Substitutions in a nanobody against a bacterial nucleoid-associated protein

The surface this nanobody covers is made of helices and neighbouring loops, rich in methionine and dotted with lysine and glutamate. It belongs to a nucleoid-associated protein from a candidate-phylum bacterium, and the sequence may be just one domain. Nothing here is measured: structures and binding effects alike are computed.

Target: MFSKMKDLYNMQKQAKAMKKELQSTLVEAEVGGVLVTLNLEMNMVDLKIAPEALTAGVTALENNIKEAYQKARKKAEELAAVKMKDIMGGMGLPGM

Starting nanobody: DVQLVESGGGLVQPGGSLRLSCAASGDLSGLFAIGWYRQAPGKQRELVATIIYNGTTLYADSVKGRFTISRDNAKNTVYLQMNSLRPEDTAVYYCNAILRLGDNVYPQYWGQGTLVTVSS

A model of the two together, with the target as the first chain:
Amino acid sequence: MFSKMKDLYNMQKQAKAMKKELQSTLVEAEVGGVLVTLNLEMNMVDLKIAPEALTAGVTALENNIKEAYQKARKKAEELAAVKMKDIMGGMGLPGM
Amino acid sequence: DVQLVESGGGLVQPGGSLRLSCAASGDLSGLFAIGWYRQAPGKQRELVATIIYNGTTLYADSVKGRFTISRDNAKNTVYLQMNSLRPEDTAVYYCNAILRLGDNVYPQYWGQGTLVTVSS
């Protein structure tokens, strides 16, 4: 009974730590005055467009948004791989 | 629930190769990571290789360059190709799957294991 409660607690603690790590780690990329911020779950948590980015016209702005997102996503994928290696390495341990 | 069944273990000489299979069945919705851990006698269970949610493959340093993880989504099967095997690779190899069912729910599933023995 205590061993089952400890195992459940450790599983929930691992899940909470994983969620926190993925949600709280941010990456940014900027293209043409467009700043995109993602977390490691690939959610966009912020989008900032500088006033000068508006002067490039709609097509250029749309392309800058897409490119900023693509760059931020690549950064997020690379950083997630590094962080997940440590997290996954801990998941097989006894008492987890 | 998810069920994982490993196969492909056996006795092999140093320098040899084996291919492990993990057949996954049940509700795999939200698959977050699936891969392999191993446990040698008297040692802690350790990560070998896994495929995570964005498709990236991760490897323990001790097996990088020798082992390759791959997945056949049509068959819900994950493979571990083990080349250039060494006596220290001797262990029970376990398949592991982690699902993400919600922001706060990451259930973990384990197979029963398959024994790999690397010995002259």
């Amino acid at each position: 009974m205590f061993s089952k409660m400890k195992d459940l607690y450790n599983m929930q603690k691992q899940a909470k730590a994983m969620k926190k790590e993925l949600q709280s780690t941010l990456v940014e990329a900027e293209v043409g005055g467009v700043l995109v911020t993602l977390n490691l779950e690939m959610n966009m948590v912020d989008l900032k467009i500088a006033p000068e980015a508006l002067t490039a016209g709609v097509t250029a702005l749309e392309n800058n948004i897409k490119e900023a997102y693509q760059k931020a996503r690549k950064k997020a994928e690379e950083l997630a791989a590094v962080k997940m290696k440590d997290i996954m390495g801990g998941m097989g341990l006894p008492g987890m | 629930d998810v069920q994982l069944v490993e196969s492909g273990g056996g006795l092999v000489q140093p320098g040899g190769s084996l291919r492990l299979s993990c057949a996954a069945s049940g509700d795999l919705s939200g698959l977050f990571a699936i891969g392999w851990y191993r446990q040698a006698p008297g040692k802690q269970r350790e990560l070998v290789a896994t495929i995570i949610y964005n498709g990236t493959t991760l490897y323990a340093d001790s097996v990088k360059g020798r082992f390759t993880i791959s997945r056949d989504n049509a068959k819900n099967t994950v493979y571990l190709q083990m080349n250039s095997l060494r006596p220290e690779d001797t262990a029970v190899y376990y398949c592991n799957a982690i699902l993400r069912l919600g922001d706060n729910v990451y259930p973990q599933y384990w197979g029963q294991g398959t024994l790999v023995t690397v010995s002259s």

Residues are numbered sequentially along each chain, not by an antibody scheme. All substitutions are in the binder. Each mutant is built on and compared with the reference, the best design so far.

1. Do I52L and N104D hurt or help binding? They are predicted to help, and the mutant becomes the reference. In CDR2, Ile52 meets only the target's Met84, whereas leucine also reaches Met18 and Met88. In CDR3, Asn104 grazes the target's Ala15 and Lys19, whereas aspartate forms a salt bridge with Lys16. The pose shifts, and the binder's Tyr53 gains a hydrogen bond to the target's Glu41. Both hydrophobic fit and charge pairing may contribute.

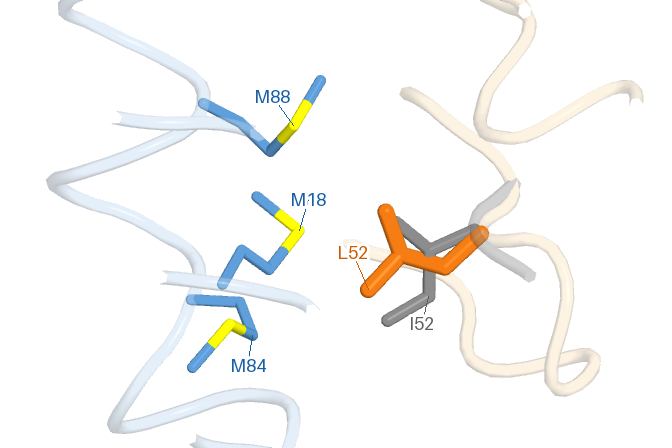
I52L by the target's Met18, Met84 and Met88, with the old binder laid onto the new pose; in close-ups the old side chain is gray, the new one orange and target residues blue. Each close-up shows one of several predicted models, with close polar atoms joined by dashes; the text follows the consensus of the predictions, so the two can differ.

2. How does Y53V affect the bound state? It is predicted to destabilise it severely, leaving no dependable pose. Tyr53 in CDR2 lies against the target's Leu22 and Glu41 and hydrogen-bonds to the glutamate. Valine is much shorter and has no hydroxyl, so it probably cannot fill either role.

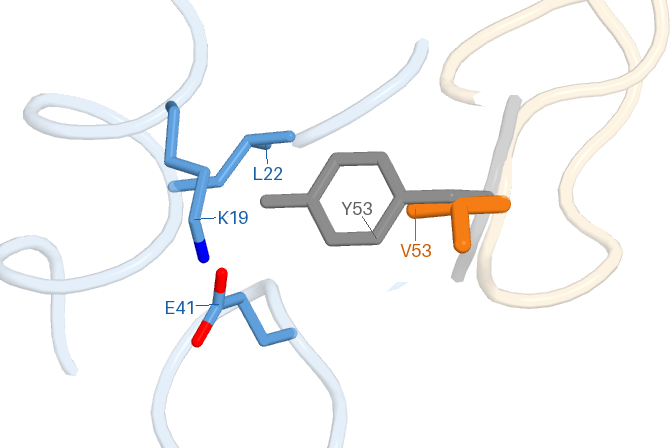
Y53V, laid onto the reference pose, with the target's Lys19, Leu22 and Glu41.

3. What are Y53K and Q108M likely to do to binding? Likely diminish it greatly, as no credible complex is predicted. Lysine could in principle pair with the target's Glu41, but lacks the broad ring that Tyr53 sets against Leu22. Gln108 in CDR3 contacts the target's Met11. Losing the tyrosine is the likelier cause, given the previous mutant, though Met108 is not tested alone.

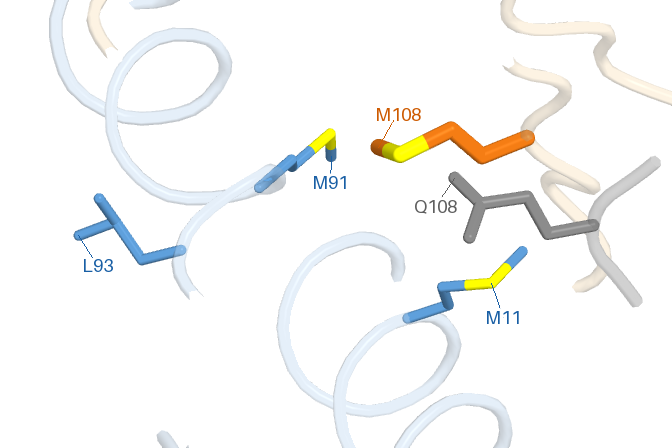
Q108M with the target's Met11, Met91 and Leu93.

4. Would swapping in T57P be an upgrade? No, a steep predicted downgrade, with no reliable placement on the target. Thr57 in CDR2 only brushes the target's Ala81, so lost contact explains little. Proline restricts the backbone and removes its amide hydrogen, which may distort the stretch carrying neighbouring interface residues.

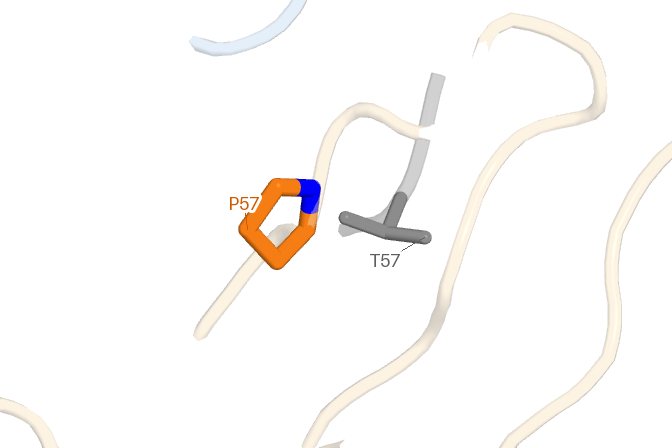
T57P, with no target residue close enough to be drawn.

5. Do T50I and L52I weaken or strengthen binding? They are predicted to weaken it sharply, and the pose becomes uncertain. Both CDR2 residues rest on the target's Met88, and Leu52 also meets Met18 and Met84. The starting design does dock with Ile52, which casts suspicion on the larger side chain at 50, or on two β-branched isoleucines crowding one methionine.

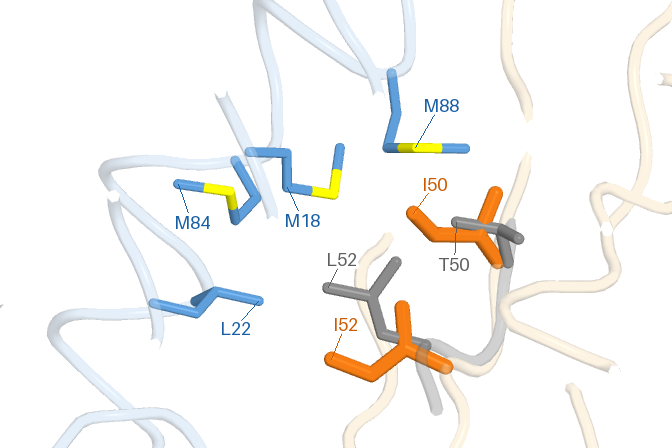
T50I and L52I, laid onto the reference pose, with the target's Met18, Leu22, Met84 and Met88.

6. Does P107Q hurt or help? It is predicted to help greatly, and this mutant becomes the reference. Pro107 in CDR3 skims the target's Gln12, and glutamine makes only glancing contact with Met11 and Gln12. The binder's Tyr106 gains contact with Met11, while Ile98 loses it and Trp110 leaves the target's Leu93. These exchanges do not explain so large a gain; perhaps removing proline lets the loop settle better.

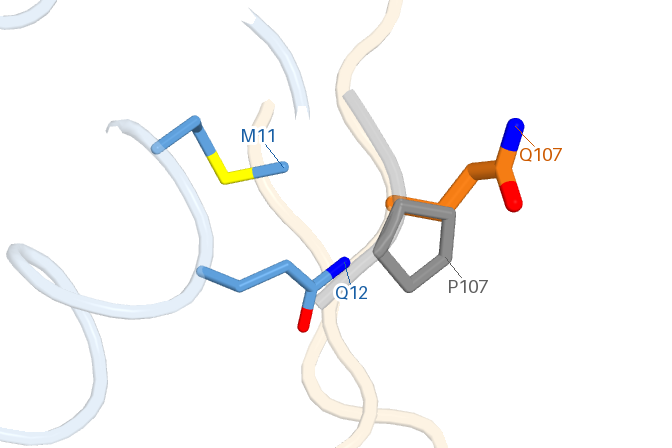
P107Q with the target's Met11 and Gln12.

7. What is the impact of F32I and N54Y on the bound state? It is strongly destabilised in the prediction, which finds no convincing arrangement. Phe32 in CDR1 covers the target's Ala15, Met18 and Lys19. Asn54 in CDR2 hydrogen-bonds to the backbone of the target's Leu40 and lies along Glu41 and Met42. Isoleucine may cover too little helix, or tyrosine may crowd the target loop.

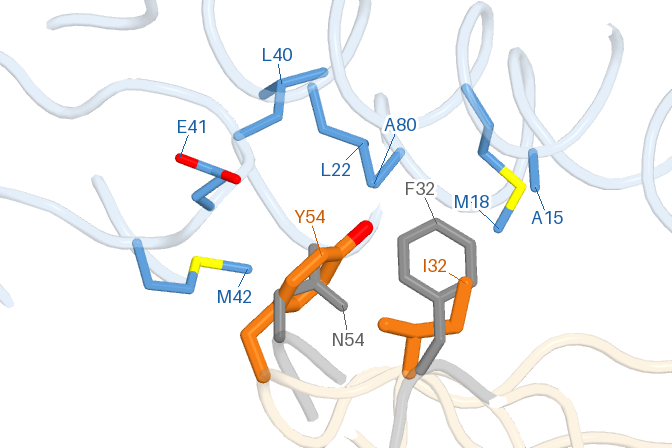
F32I and N54Y, laid onto the reference pose, with target residues including Ala15, Met18, Leu40, Glu41 and Met42.

8. What should L52I and Q108L do to binding? They are expected to diminish it. Leu52 touches the target's Met84 and Met88 in this reference, but isoleucine keeps only Met88. Leu108 meets the target's Met11 just as glutamine does. The lost contact suggests that leucine's branching fits position 52 better, although the two substitutions are not separated.

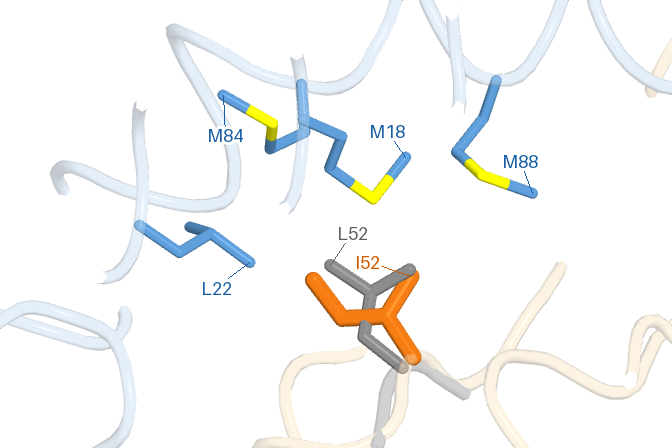
L52I with the target's Met18, Leu22, Met84 and Met88.

9. Suppose T56Y and D104W are swapped in: is that an upgrade? No, a major predicted downgrade, without a trustworthy pose. Thr56 in CDR2 sits against the target's Ala80 and Ala81, where a ring may not fit. Tryptophan cannot reproduce the salt bridge from Asp104 to the target's Lys16. Either change could be responsible.

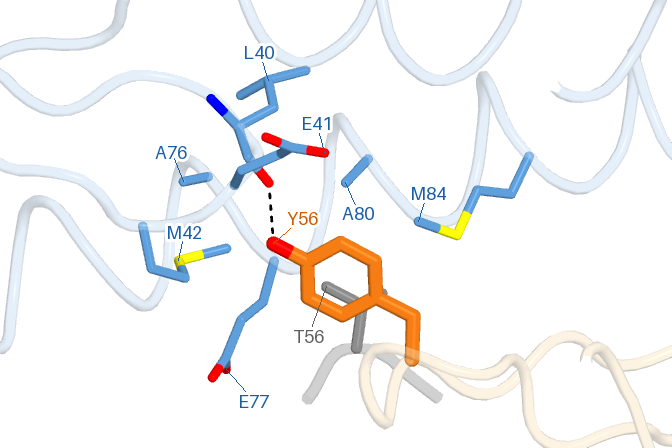
T56Y with target residues including Met42, Glu77, Ala80 and Met84.

10. Do N54W and Q107I strengthen or weaken binding? They weaken predicted binding considerably. Trp54 gives up the hydrogen bond to the target's Leu40 backbone and lies on Met42, Glu77 and Ala80, while Ile107 remains peripheral, near Leu8 and Met11. The binder's Phe32 loses the target's Ala15 and Lys19, and Tyr53 loses Leu22. Despite new contacts elsewhere, the bulky ring may be pushing these neighbours away, though Ile107 could share the blame.

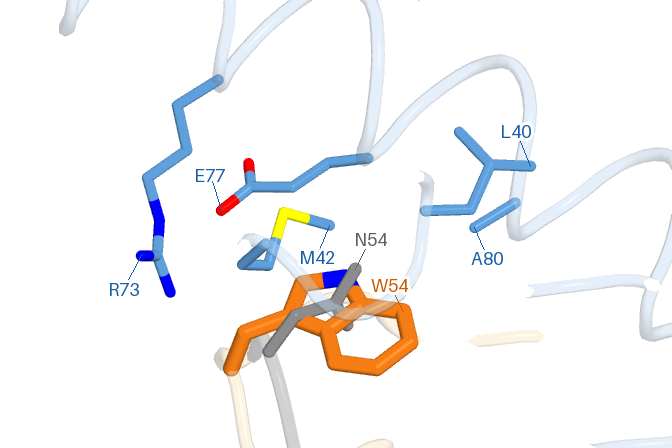
N54W with the target's Leu40, Met42, Arg73, Glu77 and Ala80, the old binder laid onto the new pose.

11. Do Y106V and Q108F help or hurt? They are predicted to hurt badly, leaving the binding mode unresolved. Tyr106 in CDR3 spans the target's Met11, Ala15 and Lys16, and its backbone hydrogen-bonds to Gln12. Valine probably cannot cover that length of helix. Phenylalanine may also be too bulky where Gln108 meets Met11.

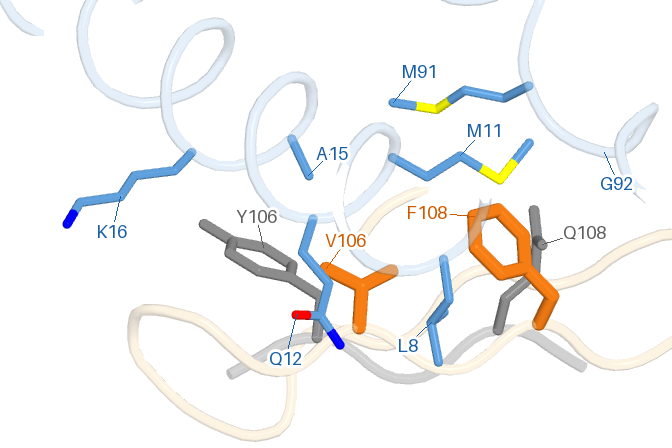
Y106V and Q108F with target residues including Met11, Gln12, Ala15 and Lys16.

12. How do N54T and T56V affect the bound state? They are predicted to stabilise it, making this mutant the reference. Thr54 keeps contact with the target's Glu41 but loses Met42 and the hydrogen bond to Leu40, so that bond appears dispensable. Val56 retains the target's Ala80 and Ala81 and adds Glu77. Trading threonine's hydroxyl for a methyl plausibly suits the alanine patch, but neither substitution can be credited alone.

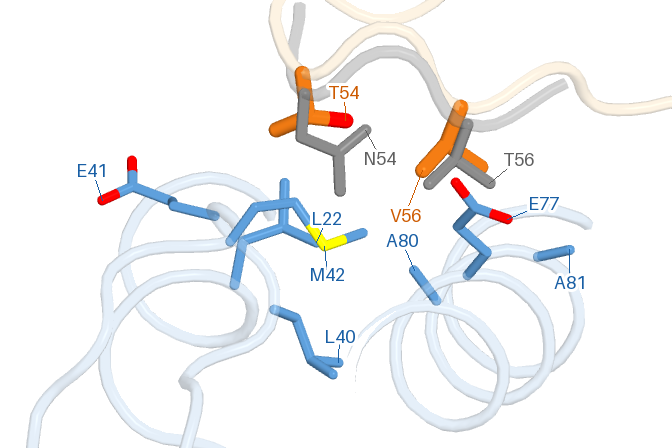
N54T and T56V with target residues including Leu40, Glu41, Glu77, Ala80 and Ala81.

13. What is R100M likely to do to binding? Likely reduce it a great deal, by the prediction. Arg100 in CDR3 lies against the target's Lys19 despite their like charges. Methionine removes that repulsion but contacts Ala15 instead. The binder's Phe32 loses the target's Lys19, Leu52 loses Met18, and Asp104 no longer rests against Lys16. Arginine may therefore hold the loops in an arrangement worth more than its electrostatic cost.

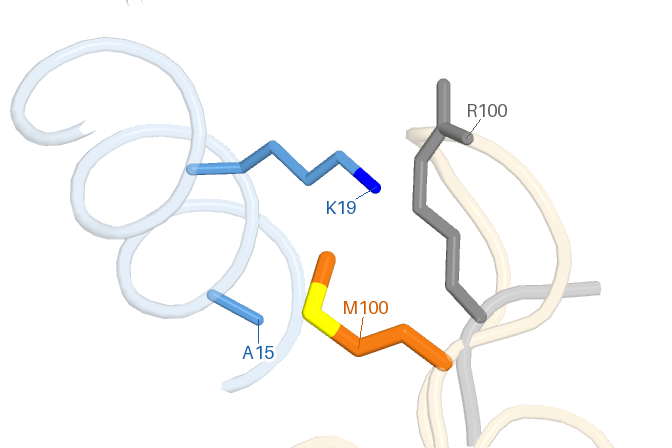
R100M with the target's Ala15 and Lys19.

14. Would Y53L be an upgrade? No, a large predicted downgrade. Leucine makes no lasting contact in place of the tyrosine's hold on the target's Leu22 and Glu41. The binder's Phe32 also loses the target's Ala15, and Val56 loses Ala81. Together with the valine result, this suggests that hydrophobicity alone is insufficient, and that the ring, the hydroxyl or both matter.

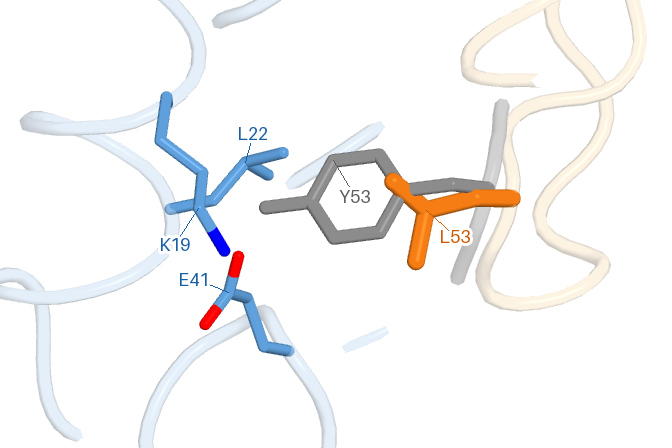
Y53L with the target's Lys19, Leu22 and Glu41.

15. Do D104N and V105S weaken or strengthen binding? They are computed to weaken it greatly. Asn104 loses the salt bridge to the target's Lys16 and makes a backbone hydrogen bond with Lys19 instead. Ser105 drops valine's faint contact with the target's Gln12. The pose shifts, returning the binder's Phe32 to the target's Leu22 and Met84, as in the starting design. The charge at 104 may thus set the pose, though serine's part is not isolated.

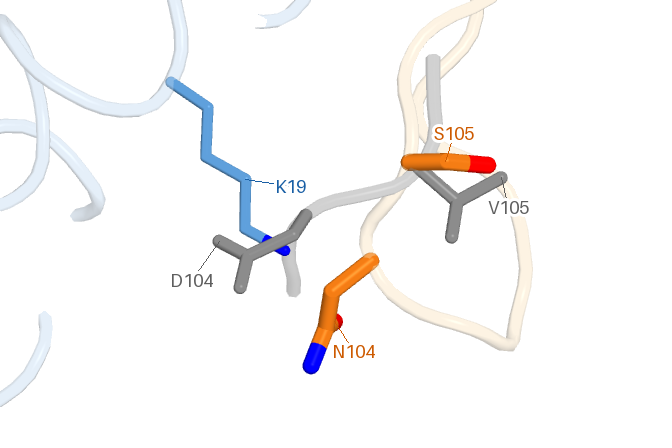
D104N and V105S with the target's Lys19, the old binder laid onto the new pose.

16. Does Q108R hurt or help? Neither: predicted binding is about the same, and the reference stays. Arginine keeps the contact with the target's Met11 and adds a hydrogen bond to the Met91 backbone, while the binder's Leu52 loses the target's Met18. The changes may cancel, or the new bond may simply be worth little.

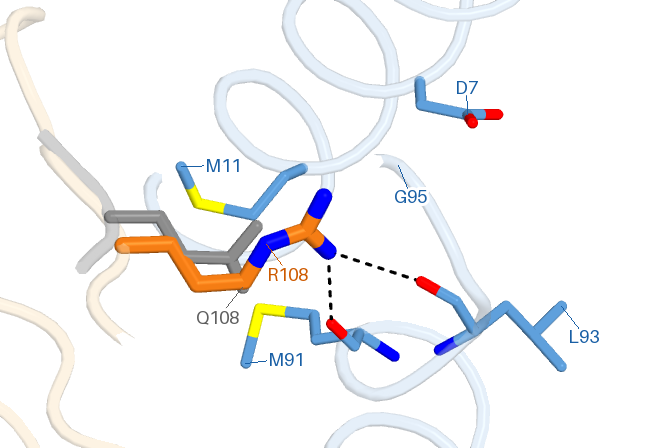
Q108R with target residues including Met11, Met91 and Leu93.

The best design overall is mutant 12, carrying I52L, N54T, T56V, N104D and P107Q. It is predicted to bind far better than the starting nanobody, with moderate confidence in the modelled interface.

Final nanobody: DVQLVESGGGLVQPGGSLRLSCAASGDLSGLFAIGWYRQAPGKQRELVATILYTGVTLYADSVKGRFTISRDNAKNTVYLQMNSLRPEDTAVYYCNAILRLGDDVYQQYWGQGTLVTVSS

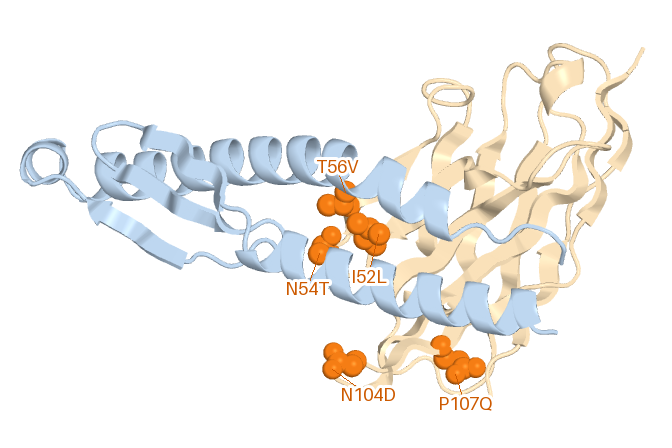
The whole final complex, with the target pale blue, the binder pale orange and side chains that differ from the start as orange spheres.

What does this target want from a binder? The predictions favor a close hydrophobic fit around its Met18, Met84 and Met88, supplied by the binder's Leu52 with Phe32, Ala33, Leu47, Thr50 and Leu58. They favor tyrosine at 53, facing the target's Leu22 and Glu41, and compact side chains at 54 and 56, with valine over the target's alanines. Along the target helix from Met11 to Lys19, the preferred design offers aromatic rings at 32 and 106, arginine at 100 and an acid at 104 for Lys16. Its framework adds a salt bridge from Asp61 to the target's Lys85 and a hydrogen bond from Tyr37 to the Met88 backbone.

The clearest lessons, from single substitutions, are to keep Tyr53 and Arg100, avoid proline at 57 and prefer glutamine to proline at 107, while 108 accepts glutamine or arginine. Less certainly, since the evidence comes from paired substitutions, the predictions disfavor large rings at 54 and 56, isoleucine at 50 or 52, smaller side chains at 32 and 106, and losing the charge at 104.